Biochemist: A phenylalanine on a strand stands out at this site on our target, a PDZ domain-containing protein from Hexacorallia. The binder is a nanobody.

The target sequence is: MASSEVFQVVLSGGAPWGFRLQGGKDFRAPLKIAKVEQGSKAERAGIRPNLYVRSINNDPCETMSHGDALNNIKRTGTNLNLLLCK

The starting nanobody is: QVQLQESGGGLVQAGGSLRLTCALSERISSIKGLGWFRQPPGKEREFVASLNGVLDVTHYTDSVKGRFTISRDNAENTLYLQMNSLKTEDTAVYYCAASKVVVGDDAELYKYWGQGTQVTVSS

Predicted complex (target, then binder):
């Protein structure tokens, strides 16, 4: 049986990206998109709440704390690469 | 290599309608990001509409909201732009674009482009 469809999203132009995360290893919960700001880069790419985040900039999220994920995003340059699933 | 071919452009009076068609060389269901852009005379290319091919979420530039509709037909392997209530400021060369990853309204992230089709809206 196929797992949830995993897809890559690339956002360009640098921060702010326009989404908030929830979860992480320290919360014993999968990392996922909590909120998407109206008019943001994330929204314009069709990102929506409750998508699971499988990797950030090619770093797997399975072992990331919430803070690790935020720091990964913070050190992103002009292009943020996300691997997401429903 | 994804190849794109626009058609359906032409001359139309203001208030009229036109439907642009973009034929793809690969199955459109395998394309993750789809978009329409336009270049008005003497201006830079600008975003018109996008379709997130995974989530079927659409996004439109403000000046076309409520008048233009992006859609696709997987059986015909085709992307569409339905343009209603056309205005003279809609005059431009229209381009379809595609990406193997989900992207939004940034033209630089689209790797595959059509050659463009001219739309001219007369008063």
């Amino acid at each position: 049986m196929a797992s949830s469809e995993v897809f890559q999203v690339v956002l360009s132009g640098g921060a702010p990206w326009g989404f908030r995360l929830q979860g992480g290893k320290d919360f014993r919960a999968p990392l996922k998109i909590a909120k998407v700001e109206q008019g943001s880069k994330a929204e314009r790419a069709g990102i929506r709440p409750n998508l699971y985040v499988r990797s950030i900039n090619n770093d797997p999220c399975e072992t990331m704390s919430h803070g690790d994920a935020l720091n990964n995003i913070k050190r992103t340059g002009t292009n943020l690469n996300l691997l997401l699933c429903k | 290599q994804v190849q794109l071919q626009e058609s359906g452009g032409g001359l139309v009076q203001a208030g009229g309608s036109l439907r642009l068609t973009c034929a793809l060389s690969e199955r459109i269901s395998s394309i993750k990001g789809l978009g329409w852009f336009r270049q008005p005379p003497g201006k830079e290319r600008e975003f018109v509409a996008s379709l997130n091919g995974v989530l079927d979420v659409t996004h439109y530039t403000d000046s076309v909201k409520g008048r233009f509709t992006i859609s696709r037909d997987n059986a015909e392997n085709t992307l569409y732009l339905q343009m209603n209530s056309l205005k003279t400021e809609d005059t431009a060369v229209y381009y379809c674009a595609a990406s193997k990853v989900v992207v939004g309204d940034d033209a630089e992230l689209y790797k595959y482009w059509g050659q463009g089709t001219q739309v001219t809206v007369s008063s």

How do they meet?

Structural biologist: Every structure and outcome here is computed, and none is measured. Numbering runs sequentially along each chain, with no antibody scheme. The binder's CDR2 lies against target Phe7 and the stretch from Arg44 to Gly46, while CDR3 follows the target strand from Gln8 to Ser12 and also reaches Arg44. Each variant is built on, and compared with, the best design so far, the template.

Biochemist: Binder Leu55 in CDR2 rests on target Phe7 and Lys86, and Gly104 in CDR3 grazes target Arg44 and Ala45. Are L55I and G104Y likely to reinforce the interaction?

Structural biologist: No, they likely undermine it severely. No reliable pose emerges, so contacts can't tell us which change is responsible.

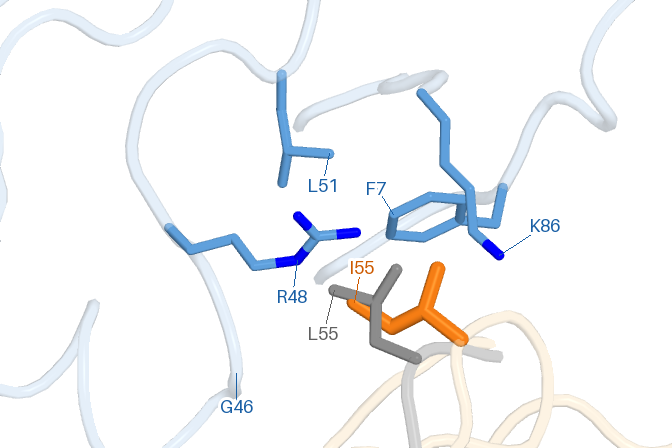
L55I near Phe7, Leu51 and Lys86, with the old side chain gray, the new one orange and target residues blue. These views use one predicted model apiece and draw its polar contacts as dashes; the discussion ignores those that don't recur across predictions.

Biochemist: Binder Gly53 in CDR2 has no consistent target contact. What's the verdict on G53S?

Structural biologist: Neutral, with predicted binding about the same. Serine finds no partner either, which may be why it matters little.

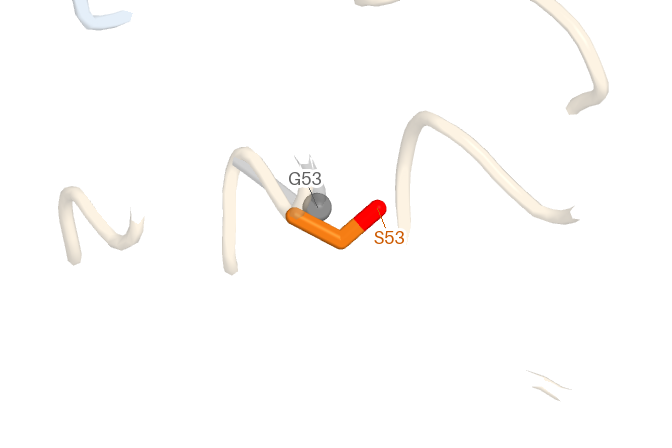
G53S, with no target residue close enough to draw.

Biochemist: In CDR3, Asp105 forms a salt bridge with target Arg44, and Leu109 lies against target Val10 and Ser12. What happens with D105M and L109Y?

Structural biologist: Predicted binding deteriorates sharply, and the binder's placement becomes uncertain. Methionine can't supply the negative charge, though the bulkier tyrosine could also contribute.

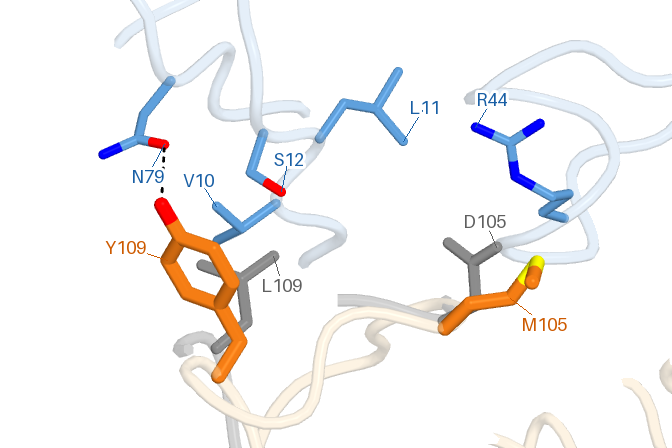
D105M and L109Y with target Val10, Ser12 and Arg44.

Biochemist: What do you expect from L109H alone, replacing that leucine on Val10 and Ser12?

Structural biologist: Binding is likely impaired relative to the template. Histidine keeps Val10 and hydrogen-bonds to target Asn79, but loses Ser12. The new bond apparently doesn't compensate for a poorer fit.

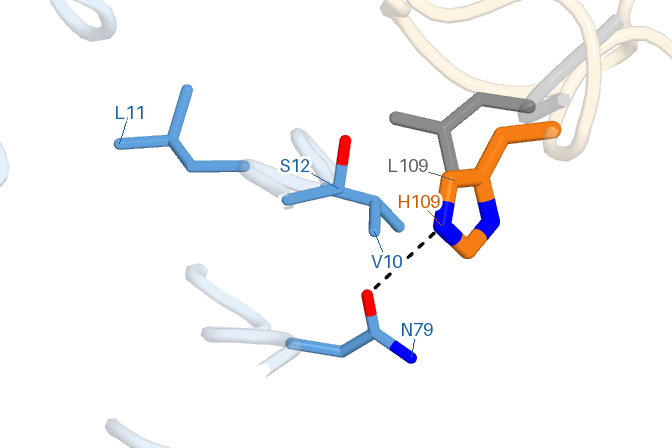
L109H with target Val10, Ser12 and Asn79.

Biochemist: Val101 in CDR3 touches target Gln8, and Asp105 pairs with target Arg44. True or false: V101I with D105G weakens binding.

Structural biologist: True, it's predicted to be much weaker. Isoleucine reaches both Gln8 and target Val10, but glycine only brushes Arg44. The missing salt bridge is a plausible cause, although neither change is isolated.

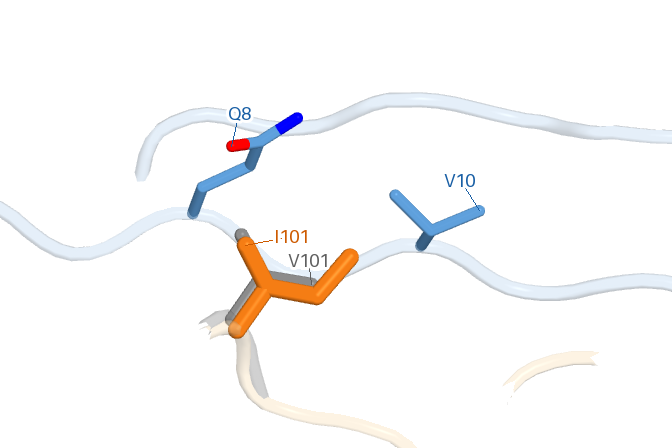
V101I with target Gln8 and Val10.

Biochemist: Binder Gly104 only skims Arg44 and Ala45 on the target's helix. Would you call G104A a stronger or weaker binder?

Structural biologist: Stronger, by prediction, and it becomes the template. Alanine's methyl settles against both residues, probably filling a small gap. That seems to outweigh the packing lost between binder Asp105 and Arg44, and between binder Leu109 and target Ser12.

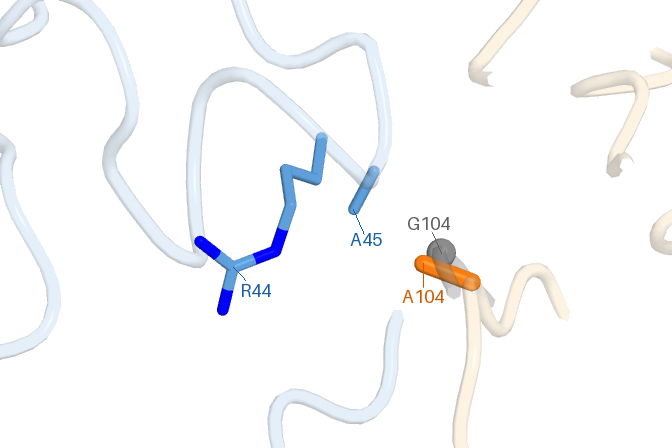
G104A with target Arg44 and Ala45.

Biochemist: Asp106 in CDR3 leans on target Ser12 and hydrogen-bonds to it. Is D106N likely to reinforce the interaction?

Structural biologist: No, it's likely left as is. Asparagine makes the same contacts, suggesting that this hydrogen bond doesn't need a charge. The template keeps aspartate.

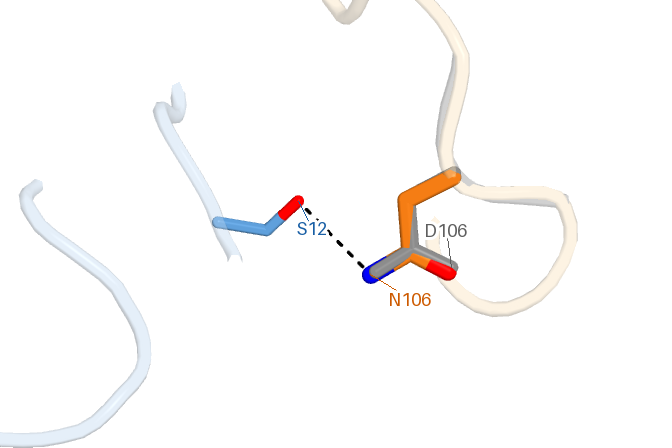
D106N with target Ser12.

Biochemist: Binder Ala104 sits against target Arg44 and Ala45, and binder Asp106 holds Ser12. What's the verdict on A104R with D106Y?

Structural biologist: Very unfavourable, with far weaker predicted binding and no dependable pose. Arginine might repel Arg44 and tyrosine might crowd Ser12, but their effects can't be separated.

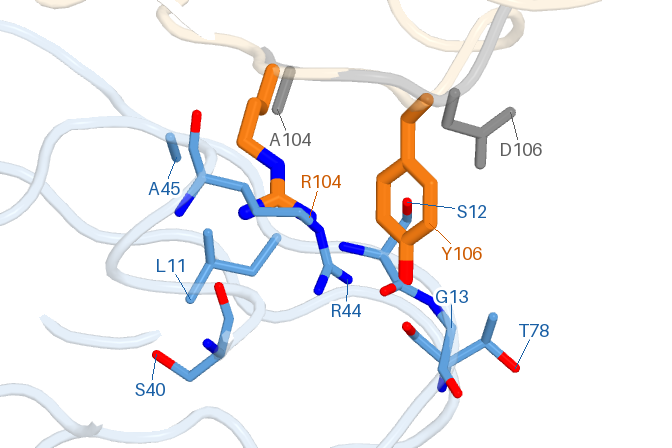
A104R and D106Y laid onto the earlier design's pose, with target Ser12, Arg44 and Ala45.

Biochemist: Neither Thr58 in CDR2 nor Lys100 in CDR3 reliably touches the target. What happens with T58P and K100R?

Structural biologist: Predicted binding improves, and both join the template. Neither new residue engages the target consistently, so contacts don't explain the gain.

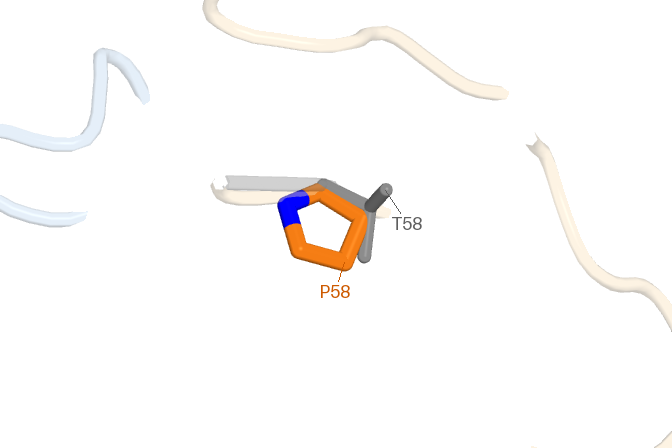
T58P, with no target residue near enough to show.

Biochemist: Ser50 in CDR2 grazes target Arg44, while Leu55 now nestles among target Phe7, Leu51 and Lys86. What's expected from S50Y with L55M?

Structural biologist: Binding is likely to be greatly impaired. Tyrosine only skims Arg44 and Ala45, while methionine keeps Leu51 but trades Phe7 and Lys86 for target Arg48. Binder Val54 gains a backbone hydrogen bond to Lys86, and binder Ala104 slips off Arg44. Leaving Phe7 may be part of the cost.

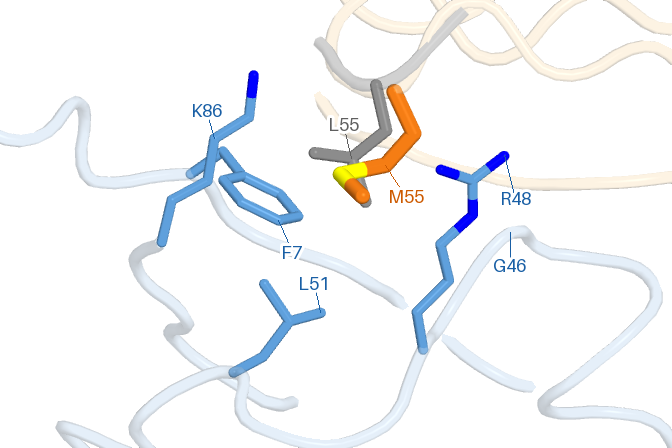
L55M with target Phe7, Arg48, Leu51 and Lys86.

Biochemist: Binder Ala104 contacts target Arg44 and Ala45, and binder Leu109 contacts Val10. True or false: A104Y with L109F weakens binding.

Structural biologist: True, as modelled. Tyrosine adds target Leu11, Lys41 and a hydrogen bond to the Ser12 backbone, and phenylalanine adds target Ser12 and Asn79. However, binder Leu55 loses target Leu51. Perhaps accommodating the rings shifts the binder, so a broader contact needn't be a better fit.

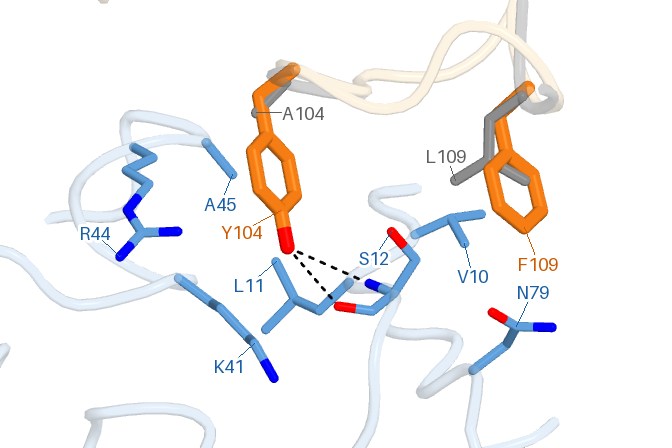
A104Y and L109F with target Val10, Ser12, Lys41 and Arg44.

Biochemist: Val54 in CDR2 rests on target Phe7. Stronger or weaker with V54D?

Structural biologist: Much weaker, in the prediction. Aspartate still meets Phe7, but binder Val102 loses that ring and binder Leu55 loses target Leu51. A carboxylate probably pays heavily for shedding water against a nonpolar surface.

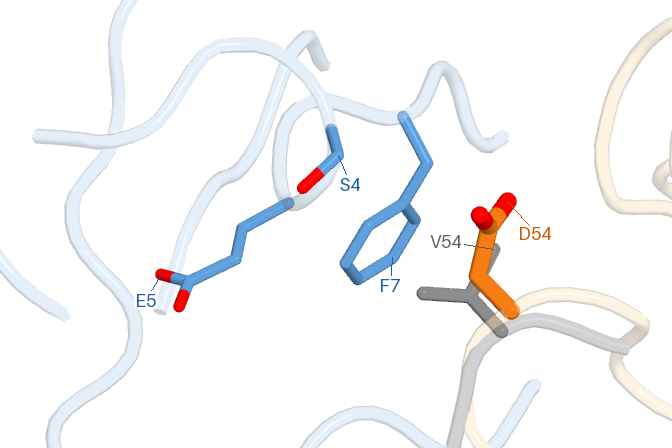
V54D with target Ser4, Glu5 and Phe7.

Biochemist: Val102 in CDR3 fits against target Phe7 and Val9, and its backbone hydrogen-bonds to those of Gln8 and Val10. Is V102F likely to reinforce binding?

Structural biologist: No, it's expected to undermine it badly. There's no trustworthy pose; I infer that the ring is too large to let the backbones pair.

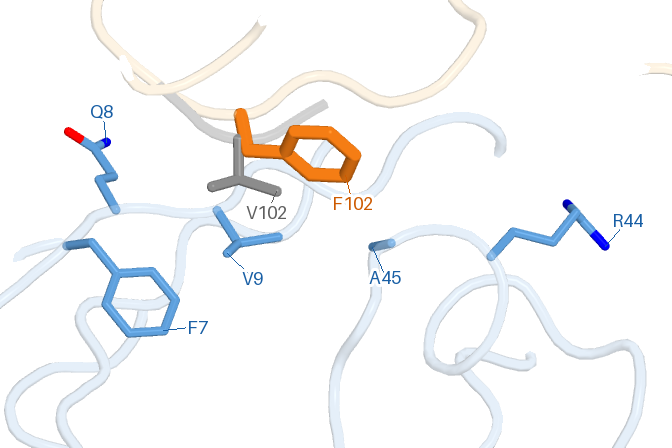
V102F with target Phe7, Gln8 and Val9.

Biochemist: And the verdict on V102H, replacing the same strand-pairing valine?

Structural biologist: Strongly unfavourable for predicted binding, again without a settled pose. Histidine is both larger and more polar, so both results suggest a tight space suited to valine.

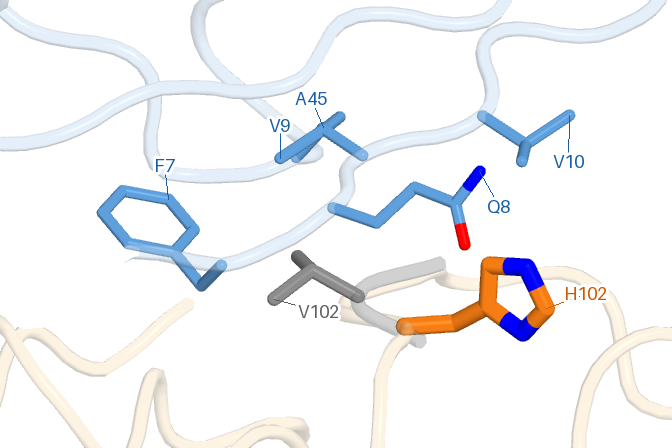
V102H with target Phe7 through Val10.

Biochemist: Binder Leu55 touches target Phe7, Leu51 and Lys86, and binder Leu109 touches Val10. What happens with L55A and L109V?

Structural biologist: Computed binding falls steeply. Valine keeps Val10, but alanine has no lasting contact. Binder Val102 also loses Phe7, and binder Asp105 loses its salt bridge to Arg44. Removing Leu55's hydrophobic bulk looks the likelier cause, though the pair can't establish that.

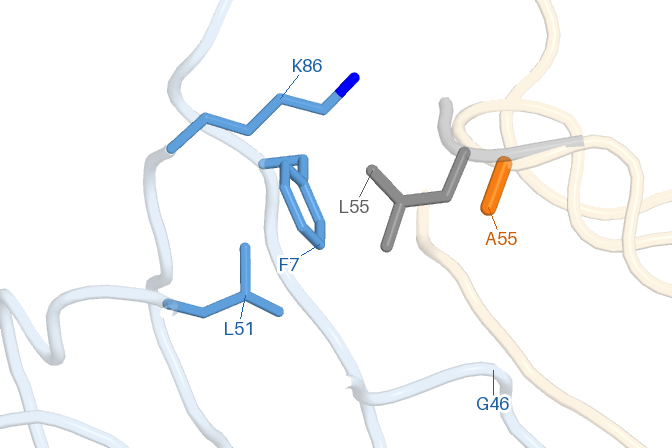
L55A with target Phe7, Leu51 and Lys86.

Biochemist: Binder Val101 lies against target Gln8. What outcome do you expect for V101L?

Structural biologist: Likely impaired relative to the template. Leucine still touches Gln8, so contacts offer no explanation. Valine's branching close to the backbone may better support a strand shape.

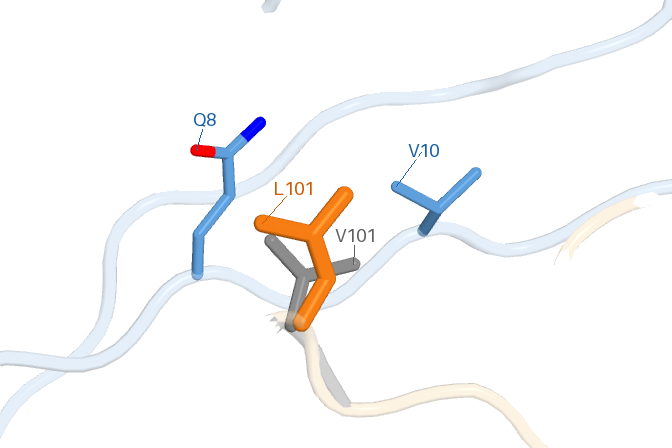
V101L with target Gln8 and Val10.

Biochemist: Gly33 in CDR1 has no regular partner, and binder Leu109 rests on target Val10. True or false: G33F with L109T weakens binding.

Structural biologist: False, it's predicted to be stronger, and both enter the template. Phenylalanine reaches target Ala45, while threonine leaves Val10 and just brushes Ser12. Binder Val102 gains Ala45, and binder Asp105 lies along Arg44 again, though binder Asp106 loses its packing against Ser12. The ring may fill space beside the helix, but neither change can be credited alone.

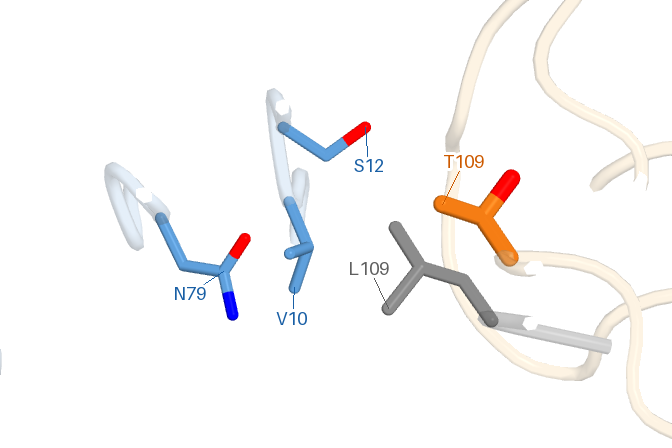
L109T with target Val10, Ser12 and Asn79.

Biochemist: Binder Val54 now has a backbone hydrogen bond to target Lys86 as well as its Phe7 contact. Is V54D stronger or weaker on this template?

Structural biologist: Far weaker, as computed, and this time no convincing pose forms. That again suggests a negative charge is poorly tolerated beside Phe7.

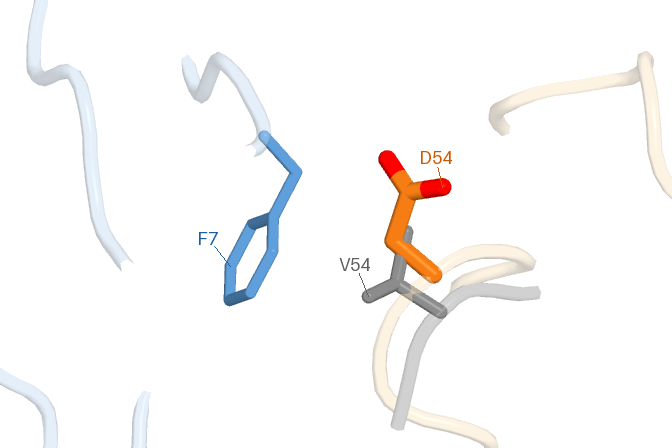
V54D with target Phe7.

Biochemist: Binder Leu55 still meets target Phe7, Leu51 and Lys86, and binder Ala104 meets Arg44 and Ala45. Are L55F and A104W likely to reinforce the interaction?

Structural biologist: No, a large loss is predicted, and the binder can't be placed reliably. Either ring could overcrowd a spot that the smaller residue already fills.

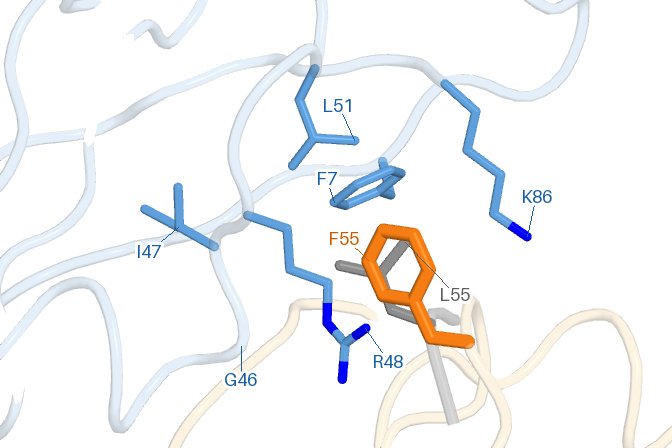
L55F with target Phe7, Leu51 and Lys86.

Biochemist: Which design comes out best overall?

Structural biologist: The one carrying G33F, T58P, K100R, G104A and L109T. It's predicted to bind far better than the starting nanobody, with a confidently modelled interface.

Its sequence is: QVQLQESGGGLVQAGGSLRLTCALSERISSIKFLGWFRQPPGKEREFVASLNGVLDVPHYTDSVKGRFTISRDNAENTLYLQMNSLKTEDTAVYYCAASRVVVADDAETYKYWGQGTQVTVSS

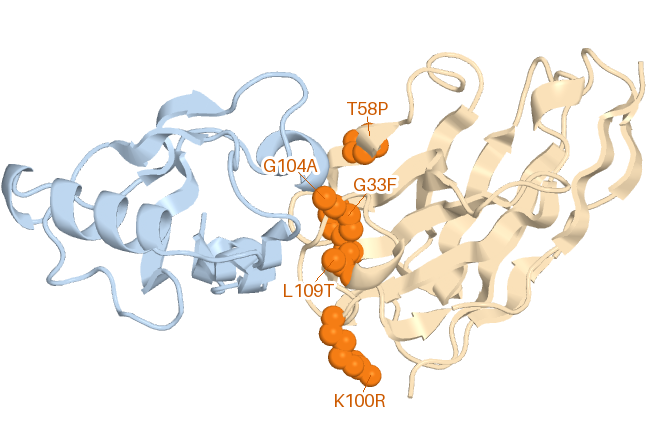
The whole final complex, with the target pale blue, the binder pale orange and side chains that differ from the start as orange spheres.

Biochemist: So what does this target want from a binder?

Structural biologist: The predictions favour a close hydrophobic fit around target Phe7, supplied by binder Val54, Leu55 and Val102. Val102 also pairs its backbone with the target strand, and valine does better than leucine next door at 101.

At the target's helix, they favour a small alanine at binder position 104 and, judging from paired changes, an aspartate at 105 for the salt bridge to Arg44. Binder Phe33 and Asn52 meet target Ala45, although the phenylalanine's benefit is seen only alongside L109T. At binder position 106, either aspartate or asparagine can hydrogen-bond to target Ser12.

On the binder, they argue against aspartate at 54, rings at 102 and histidine at 109. Every variant that replaces Leu55, removes Asp105 or puts a large residue at 104 also fares worse, though always with another change present. Overall, they favour keeping the snug contacts around Phe7 and filling gaps beside the helix without crowding it.